A protein surface that mixes greasy side chains with acidic ones sets a binder two tasks at once: cover the hydrocarbon, and avoid stripping water from a carboxylate without offering it a partner. The site considered here is such a surface, on a DUF952 domain-containing protein from Paracholeplasma, and the binder is a nanobody. All structures and binding effects are computed, not measured, and may be mistaken.

Target sequence: MIIVNMPMALIDEQPLGISLLENNPFIHASTPELFHRVLPKLIDKTDLAIILIDETKLDSVVKYEDKNNNQLFYPHIYGPINRAAIVSIHPFVVKDGQWIPPERIASDFEF

Starting nanobody: QVQLQESGGGLVQAGGSLRLSCAASGTILSGSVMGWYRQAPGKERELVASITSGGIALYADSVKGRFTISRDNAKNTVYLQMNSLKPEDTAVYYCAVTNWSGNINGPSTTYWGQGTQVTVSS

Residues are numbered sequentially along each chain, with no antibody scheme. In the starting model, the binder's Val33 and Trp100 rest against the target's Pro7 to Ala9 stretch. In CDR2, Leu58 covers the target's Met8, Ile11, Ile89 and Pro91, while Thr52 and the backbone of Gly54 hydrogen-bond to its Asp12. Each step mutates the parent sequence, meaning the best design so far, and is judged against it.

How does binding shift, if at all, with Gly31→Pro/Ser50→Phe/Gly54→Pro/Leu58→His? It is predicted to shift far downward. The variant has no reliable docked arrangement, so we can only reason from the parent. Histidine puts a polar ring where leucine covered hydrocarbon, phenylalanine may crowd the target's Met8, and proline constrains a backbone that bonded to its Asp12. Any of these could be responsible.

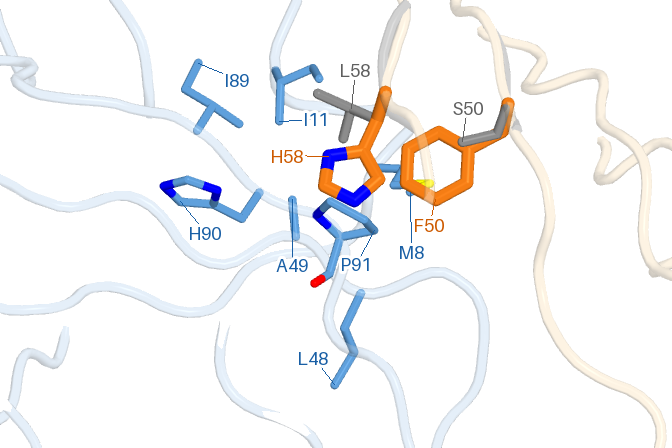
Leu58→His and Ser50→Phe, overlaid on the parent's pose near target Met8, Ile11, Ile89 and Pro91, with old side chains gray, new ones orange and target residues blue. Throughout, dashed lines are the polar contacts of just the one model drawn; the text follows the consensus of the predictions, so the two can differ.

Would Ile104→Leu bind better or worse than the parent sequence? Neither; the prediction is about the same. This CDR3 isoleucine has no lasting contact, whereas leucine reaches the target's Pro7 and Leu20. Extra contact evidently need not bring a gain, and the mutation is not kept.

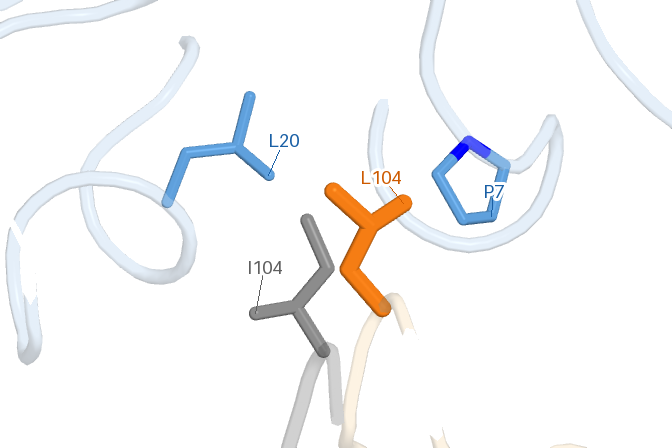
Ile104→Leu beside target Pro7 and Leu20.

Is Val33→Leu/Thr52→Arg/Leu58→Asp/Thr98→Asn expected to enhance or reduce affinity? It is expected to reduce it. With no dependable model of the complex, the cause is uncertain. Aspartate would bring a charge into the greasy patch under the binder's Leu58, and arginine, though attractive to an acid, may be too long for the place Thr52 occupies beside the target's Ile11 and Asp12.

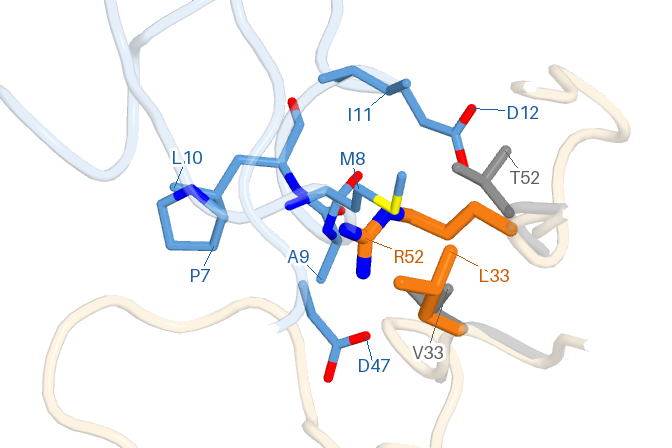
Thr52→Arg and Val33→Leu, placed on the parent's pose near target Met8, Ala9, Ile11 and Asp12.

Is Gly31→Asn/Ser50→Asp/Thr52→Gln/Ile56→Ser an upgrade or a downgrade? A predicted downgrade. Again the binder finds no settled position. In the parent, Thr52 and Ile56 both lie against the target's Ile11 and Asp12. Replacing them plausibly spoils that fit, and a new aspartate beside the target's Met8 may add to the cost.

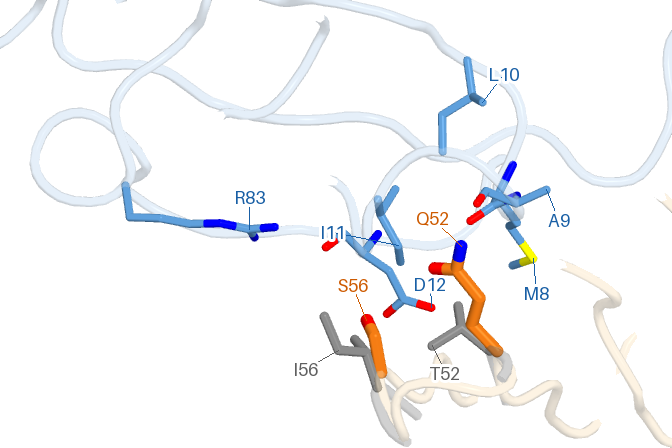
Ile56→Ser and Thr52→Gln, superimposed on the parent's pose near target Ile11 and Asp12.

Is Gly31→Lys neutral as far as binding goes? No, it is predicted to be beneficial. Glycine in CDR1 only grazes the target's Ala9, but lysine is long enough to form a salt bridge with its Glu13. That added reach and complementary charge probably outweigh a small loss of packing between the binder's Thr52 and target Asp12. Lys31 joins the parent sequence.

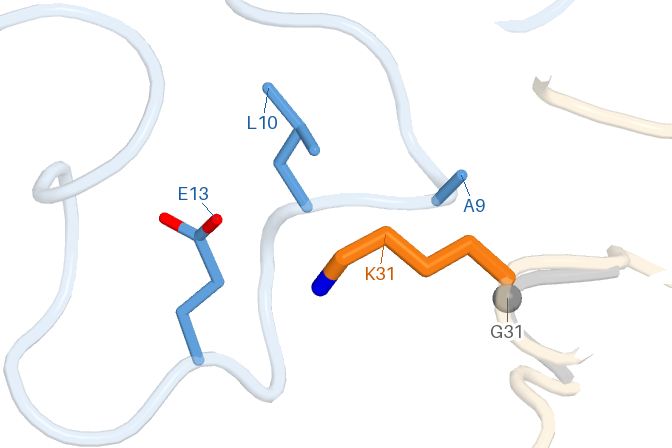
Gly31→Lys with target Ala9, Leu10 and Glu13.

Which way does binding move with Val33→Leu/Ile56→Lys/Ile104→Tyr/Thr110→His? Sharply downward, in the prediction, and no trustworthy pose emerges. In the current parent, Val33 touches the target's Met8 and Ala9, Ile56 its Ile11 and Asp12, and Ile104 its Pro7 and Leu20. Larger or charged replacements may not fit, but their effects cannot be separated.

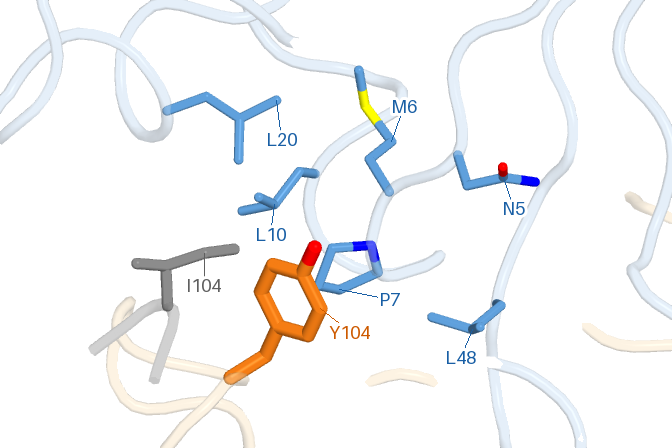
Ile104→Tyr, laid onto the parent's pose near target Pro7, Leu10 and Leu20.

Would Gly54→Arg bind better or worse than the parent sequence? Better, by the computation. The backbone hydrogen bond to the target's Asp12 survives, and the new side chain lies against that residue and hydrogen-bonds to target Gln14. The binder's Thr52 also regains its packing with Asp12, and Lys31 adds a bond to target Ser19. Fuller engagement around Asp12 is a likely reason, and Arg54 is carried forward.

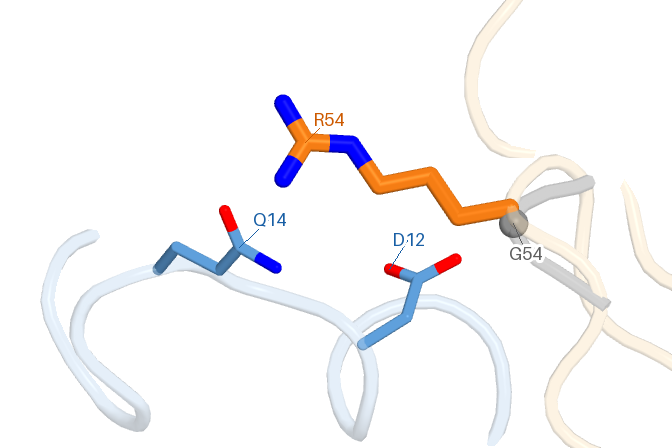
Gly54→Arg with target Asp12 and Gln14.

Should we expect Thr110→Ile to enhance or reduce affinity? It is expected to do neither. Threonine brushes the target's Asp47, and isoleucine leans on neighboring Thr46 instead. This end of CDR3 seems peripheral, and the parent keeps threonine.

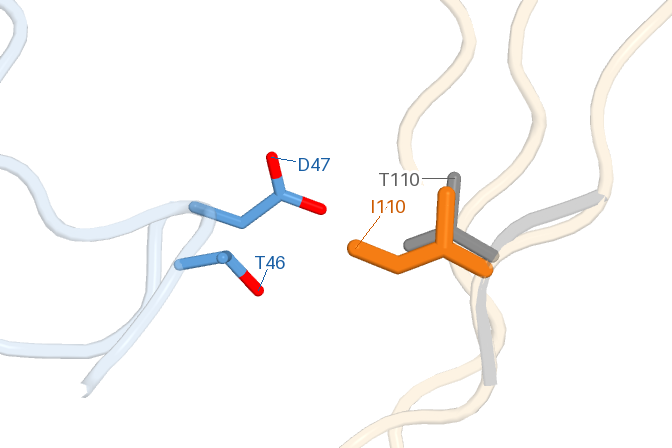
Thr110→Ile next to target Thr46 and Asp47.

For binding, is Arg54→Gly/Leu58→Ile/Trp100→Leu/Gly102→Ser an upgrade or a downgrade? A large predicted downgrade. Glycine gives up the side-chain contacts with target Asp12 and Gln14, undoing an earlier gain. Otherwise the contacts explain little: Ile58 covers much the same patch as leucine, Leu100 still meets the target's Pro7, Ala9 and Leu10, and position 102 stays clear. Touching the same residues may not mean fitting them equally well.

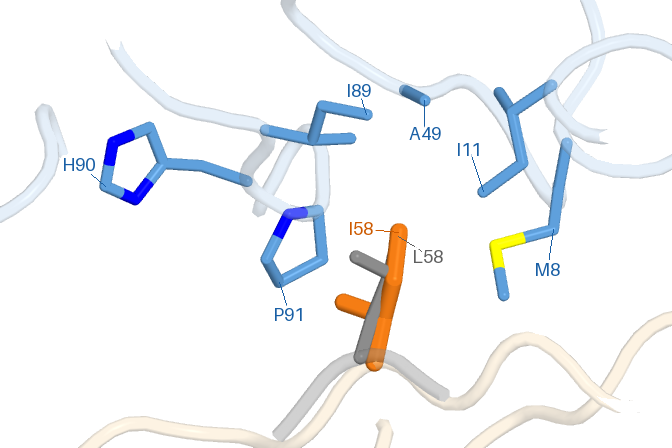
Leu58→Ile among target Met8, Ile11, Ile89, His90 and Pro91.

Is Leu29→Ser/Ser53→Arg/Thr98→Leu/Asn99→Gln a neutral change? No, it is predicted to be strongly beneficial. Position 53, formerly in glancing contact with target Asp12, now hydrogen-bonds to it through the backbone. Leu98 still lies against target Asp47 but loses threonine's hydrogen bond, and the binder's Tyr37 also lets go of that acid. The binder's Ser108 takes over, bonding through both backbone and side chain, while Trp100 trades target Ala9 for Ser19. Positions 29 and 99 make no stable contact before or after. The loops may have settled into a better fit, though no single mutation can be credited. All four enter the parent sequence.

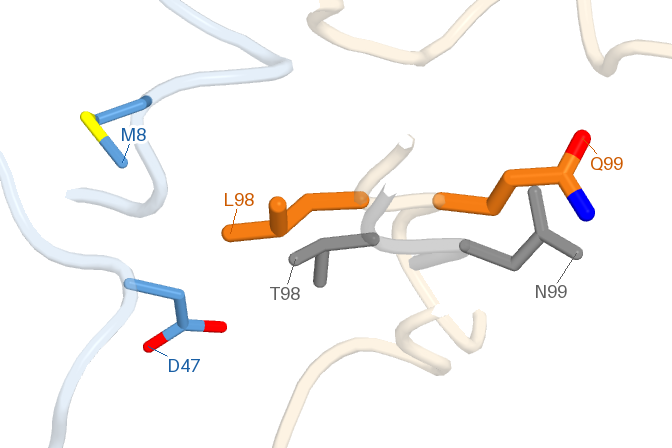
Thr98→Leu and Asn99→Gln, with target Met8 and Asp47.

How does binding respond to Lys31→Asn/Arg54→Ser/Leu58→Ile/Ile104→Leu? It is predicted to fall steeply, with no convincing bound structure. Two side chains that had each helped are shortened, probably forfeiting their reach to the target's Glu13 and Gln14. Ile58 appears in a second large loss, which makes it suspect without isolating it.

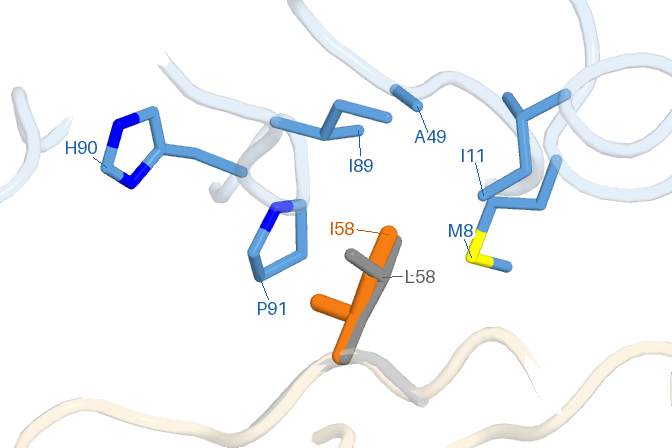
Leu58→Ile, set on the parent's pose among target Met8, Ile11, Ile89 and Pro91.

Would Ser50→Ala/Leu58→Ala/Trp100→Phe/Ser108→Asp bind better or worse than the parent sequence? Much worse, as modelled. The nanobody shifts, and its positions 50, 56 and 58 now meet the target's C-terminal tail around Phe109. Alanine no longer covers the patch that Leu58 did, Phe100 loses target Ser19, and the binder's new Asp108 bonds to target Thr46 but sits near the like-charged Asp47. Lost hydrophobic cover and charge repulsion are both plausible causes.

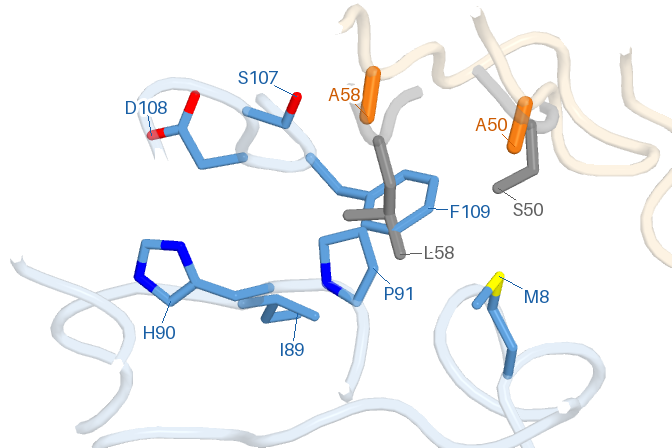
Leu58→Ala and Ser50→Ala, with target Met8, Ile89, Pro91 and Phe109.

Is Thr52→Asp expected to be affinity-enhancing or affinity-reducing? Strongly reducing, and this lone mutation leaves the binding mode unresolved. Threonine offers hydrocarbon to the target's Ile11 and a hydrogen bond to its Asp12. Aspartate is poorly suited to either job and would probably repel that acid.

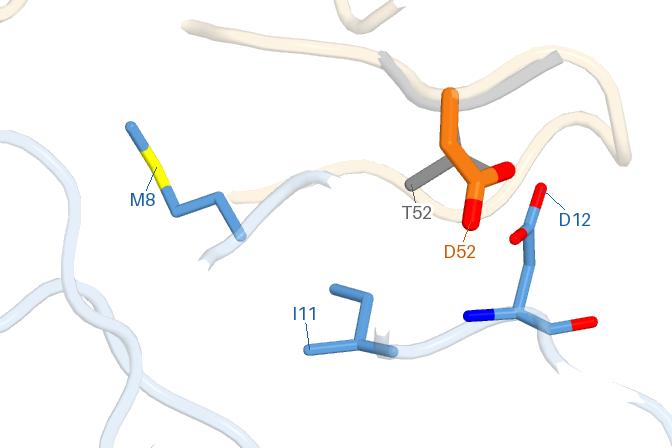
Thr52→Asp, overlaid on the parent's pose near target Met8, Ile11 and Asp12.

Is Arg54→Thr an upgrade or a downgrade? Neither; it is a predicted sideways move. Threonine keeps the backbone bond and packing with target Asp12 and bonds to it through its hydroxyl, while contact with target Gln14 and the bond from the binder's Arg53 disappear. Position 54 therefore seems to need a side chain that engages Asp12 more than it needs positive charge. Arginine stays.

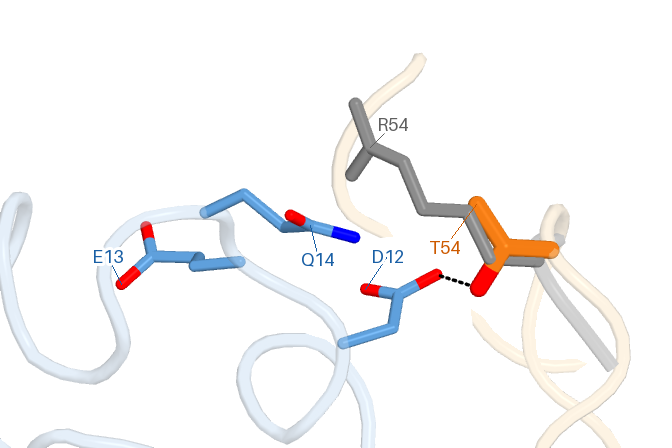
Arg54→Thr beside target Asp12, Glu13 and Gln14.

Is Tyr59→Ser neutral for binding? Yes, it is predicted to be neutral, and it is not adopted. Both residues merely skim the target's Pro91. The salt bridge from the binder's Lys31 to target Glu13 drops out of this model, hinting that the bridge is not all that lysine contributes.

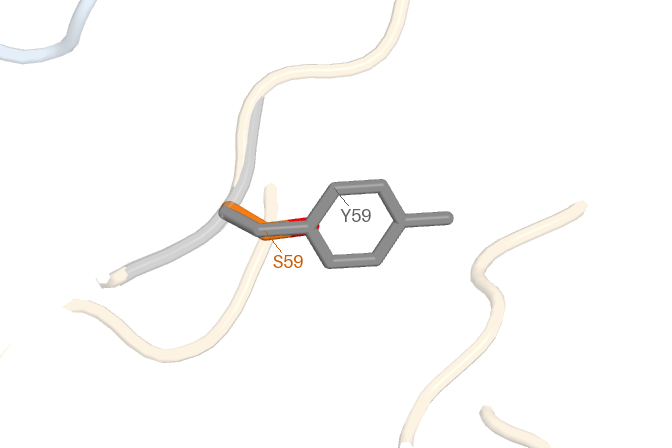
Tyr59→Ser, with no target residue near enough to draw.

Does binding shift with Thr52→Ile? It shifts far downward in the prediction, and the complex cannot be placed with confidence. Isoleucine keeps threonine's branching but is bulkier and has no hydroxyl for the target's Asp12. Since aspartate also fares badly, the position appears to want a compact, uncharged hydrogen-bond donor.

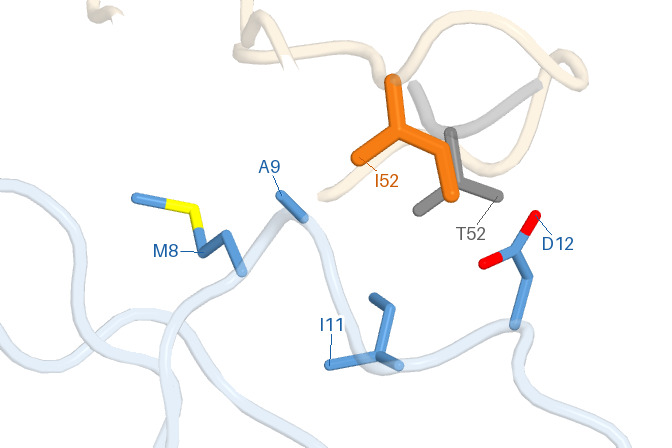
Thr52→Ile, placed on the parent's pose near target Met8, Ala9, Ile11 and Asp12.

Would Lys31→Ile bind better or worse than the parent sequence? The prediction is worse. Lysine lies along the target's Leu10, pairs with Glu13 and hydrogen-bonds to Ser19, whereas isoleucine only grazes Ala9, as glycine did. The binder's Trp100 also slips from target Leu10 and Ser19 toward Ala9 and Asp47. Length and a charged tip seem to matter more here than greasiness.

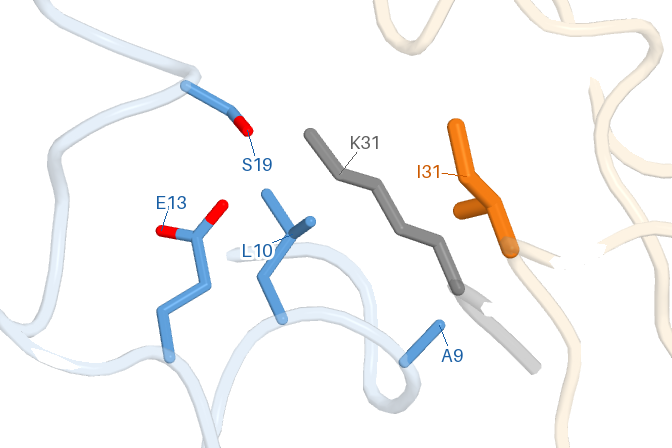
Lys31→Ile with target Ala9, Leu10, Glu13 and Ser19.

Is Tyr59→Leu expected to enhance or reduce affinity? Neither effect is expected. Like tyrosine and serine, leucine has only marginal contact with the target's Pro91, so this side chain seems to contribute little. The parent is unchanged.

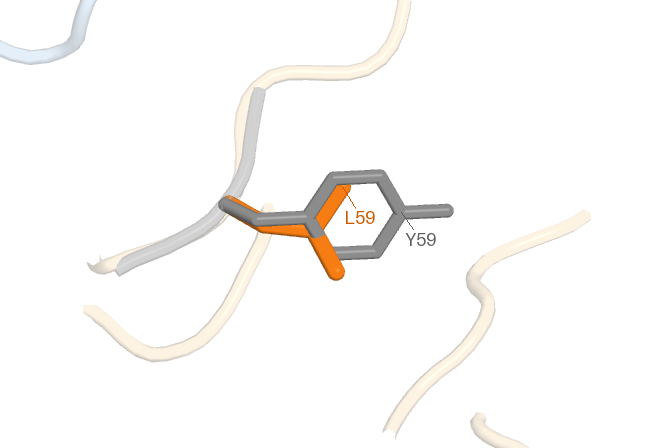
Tyr59→Leu, with no target residue within drawing distance.

The best design carries Leu29→Ser/Gly31→Lys/Ser53→Arg/Gly54→Arg/Thr98→Leu/Asn99→Gln. It is predicted to bind far better than the starting nanobody, with a confidently modelled interface.

Final nanobody: QVQLQESGGGLVQAGGSLRLSCAASGTISSKSVMGWYRQAPGKERELVASITRRGIALYADSVKGRFTISRDNAKNTVYLQMNSLKPEDTAVYYCAVLQWSGNINGPSTTYWGQGTQVTVSS

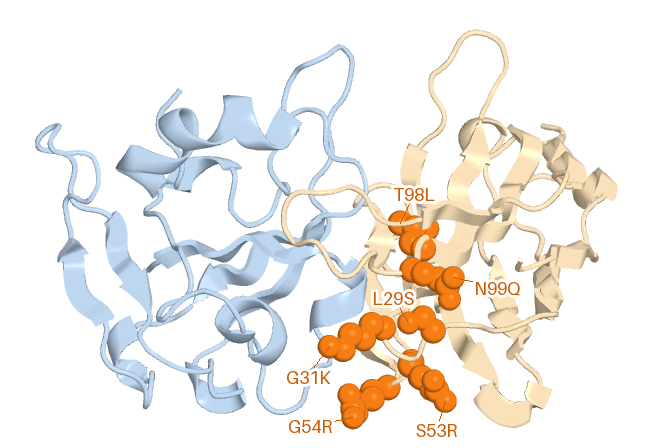
The whole final complex, with the target pale blue, the binder pale orange and side chains that differ from the start as orange spheres.

The predictions favor a binder that surrounds the target's Asp12 with hydrogen bonds, using a small hydroxyl-bearing threonine at 52, the backbone at 53 and 54, and a side chain at 54 that engages the acid, either arginine or threonine. At 31 they favor a long, positive lysine reaching the target's Leu10, Glu13 and Ser19.

The favored design also covers the target's hydrophobic surface, with Leu58 over Met8, Ile11, Ile89 and Pro91, and with Val33, Ile56 and Trp100 along the Pro7 to Ile11 stretch. Its Leu98 and Ser108 meet the target's Asp47 with packing and neutral hydrogen bonds. These positions were only changed in groups, so their individual worth is less certain. Binder positions 59, 104 and 110 tolerate the single substitutions tried, without gain.

The predictions argue most directly against an acid or a bulkier, purely greasy residue at 52, and against glycine or isoleucine at 31 and glycine at 54. More tentatively, they warn against shrinking or reshaping Leu58, making it polar, or placing negative charge beside the target's Asp47.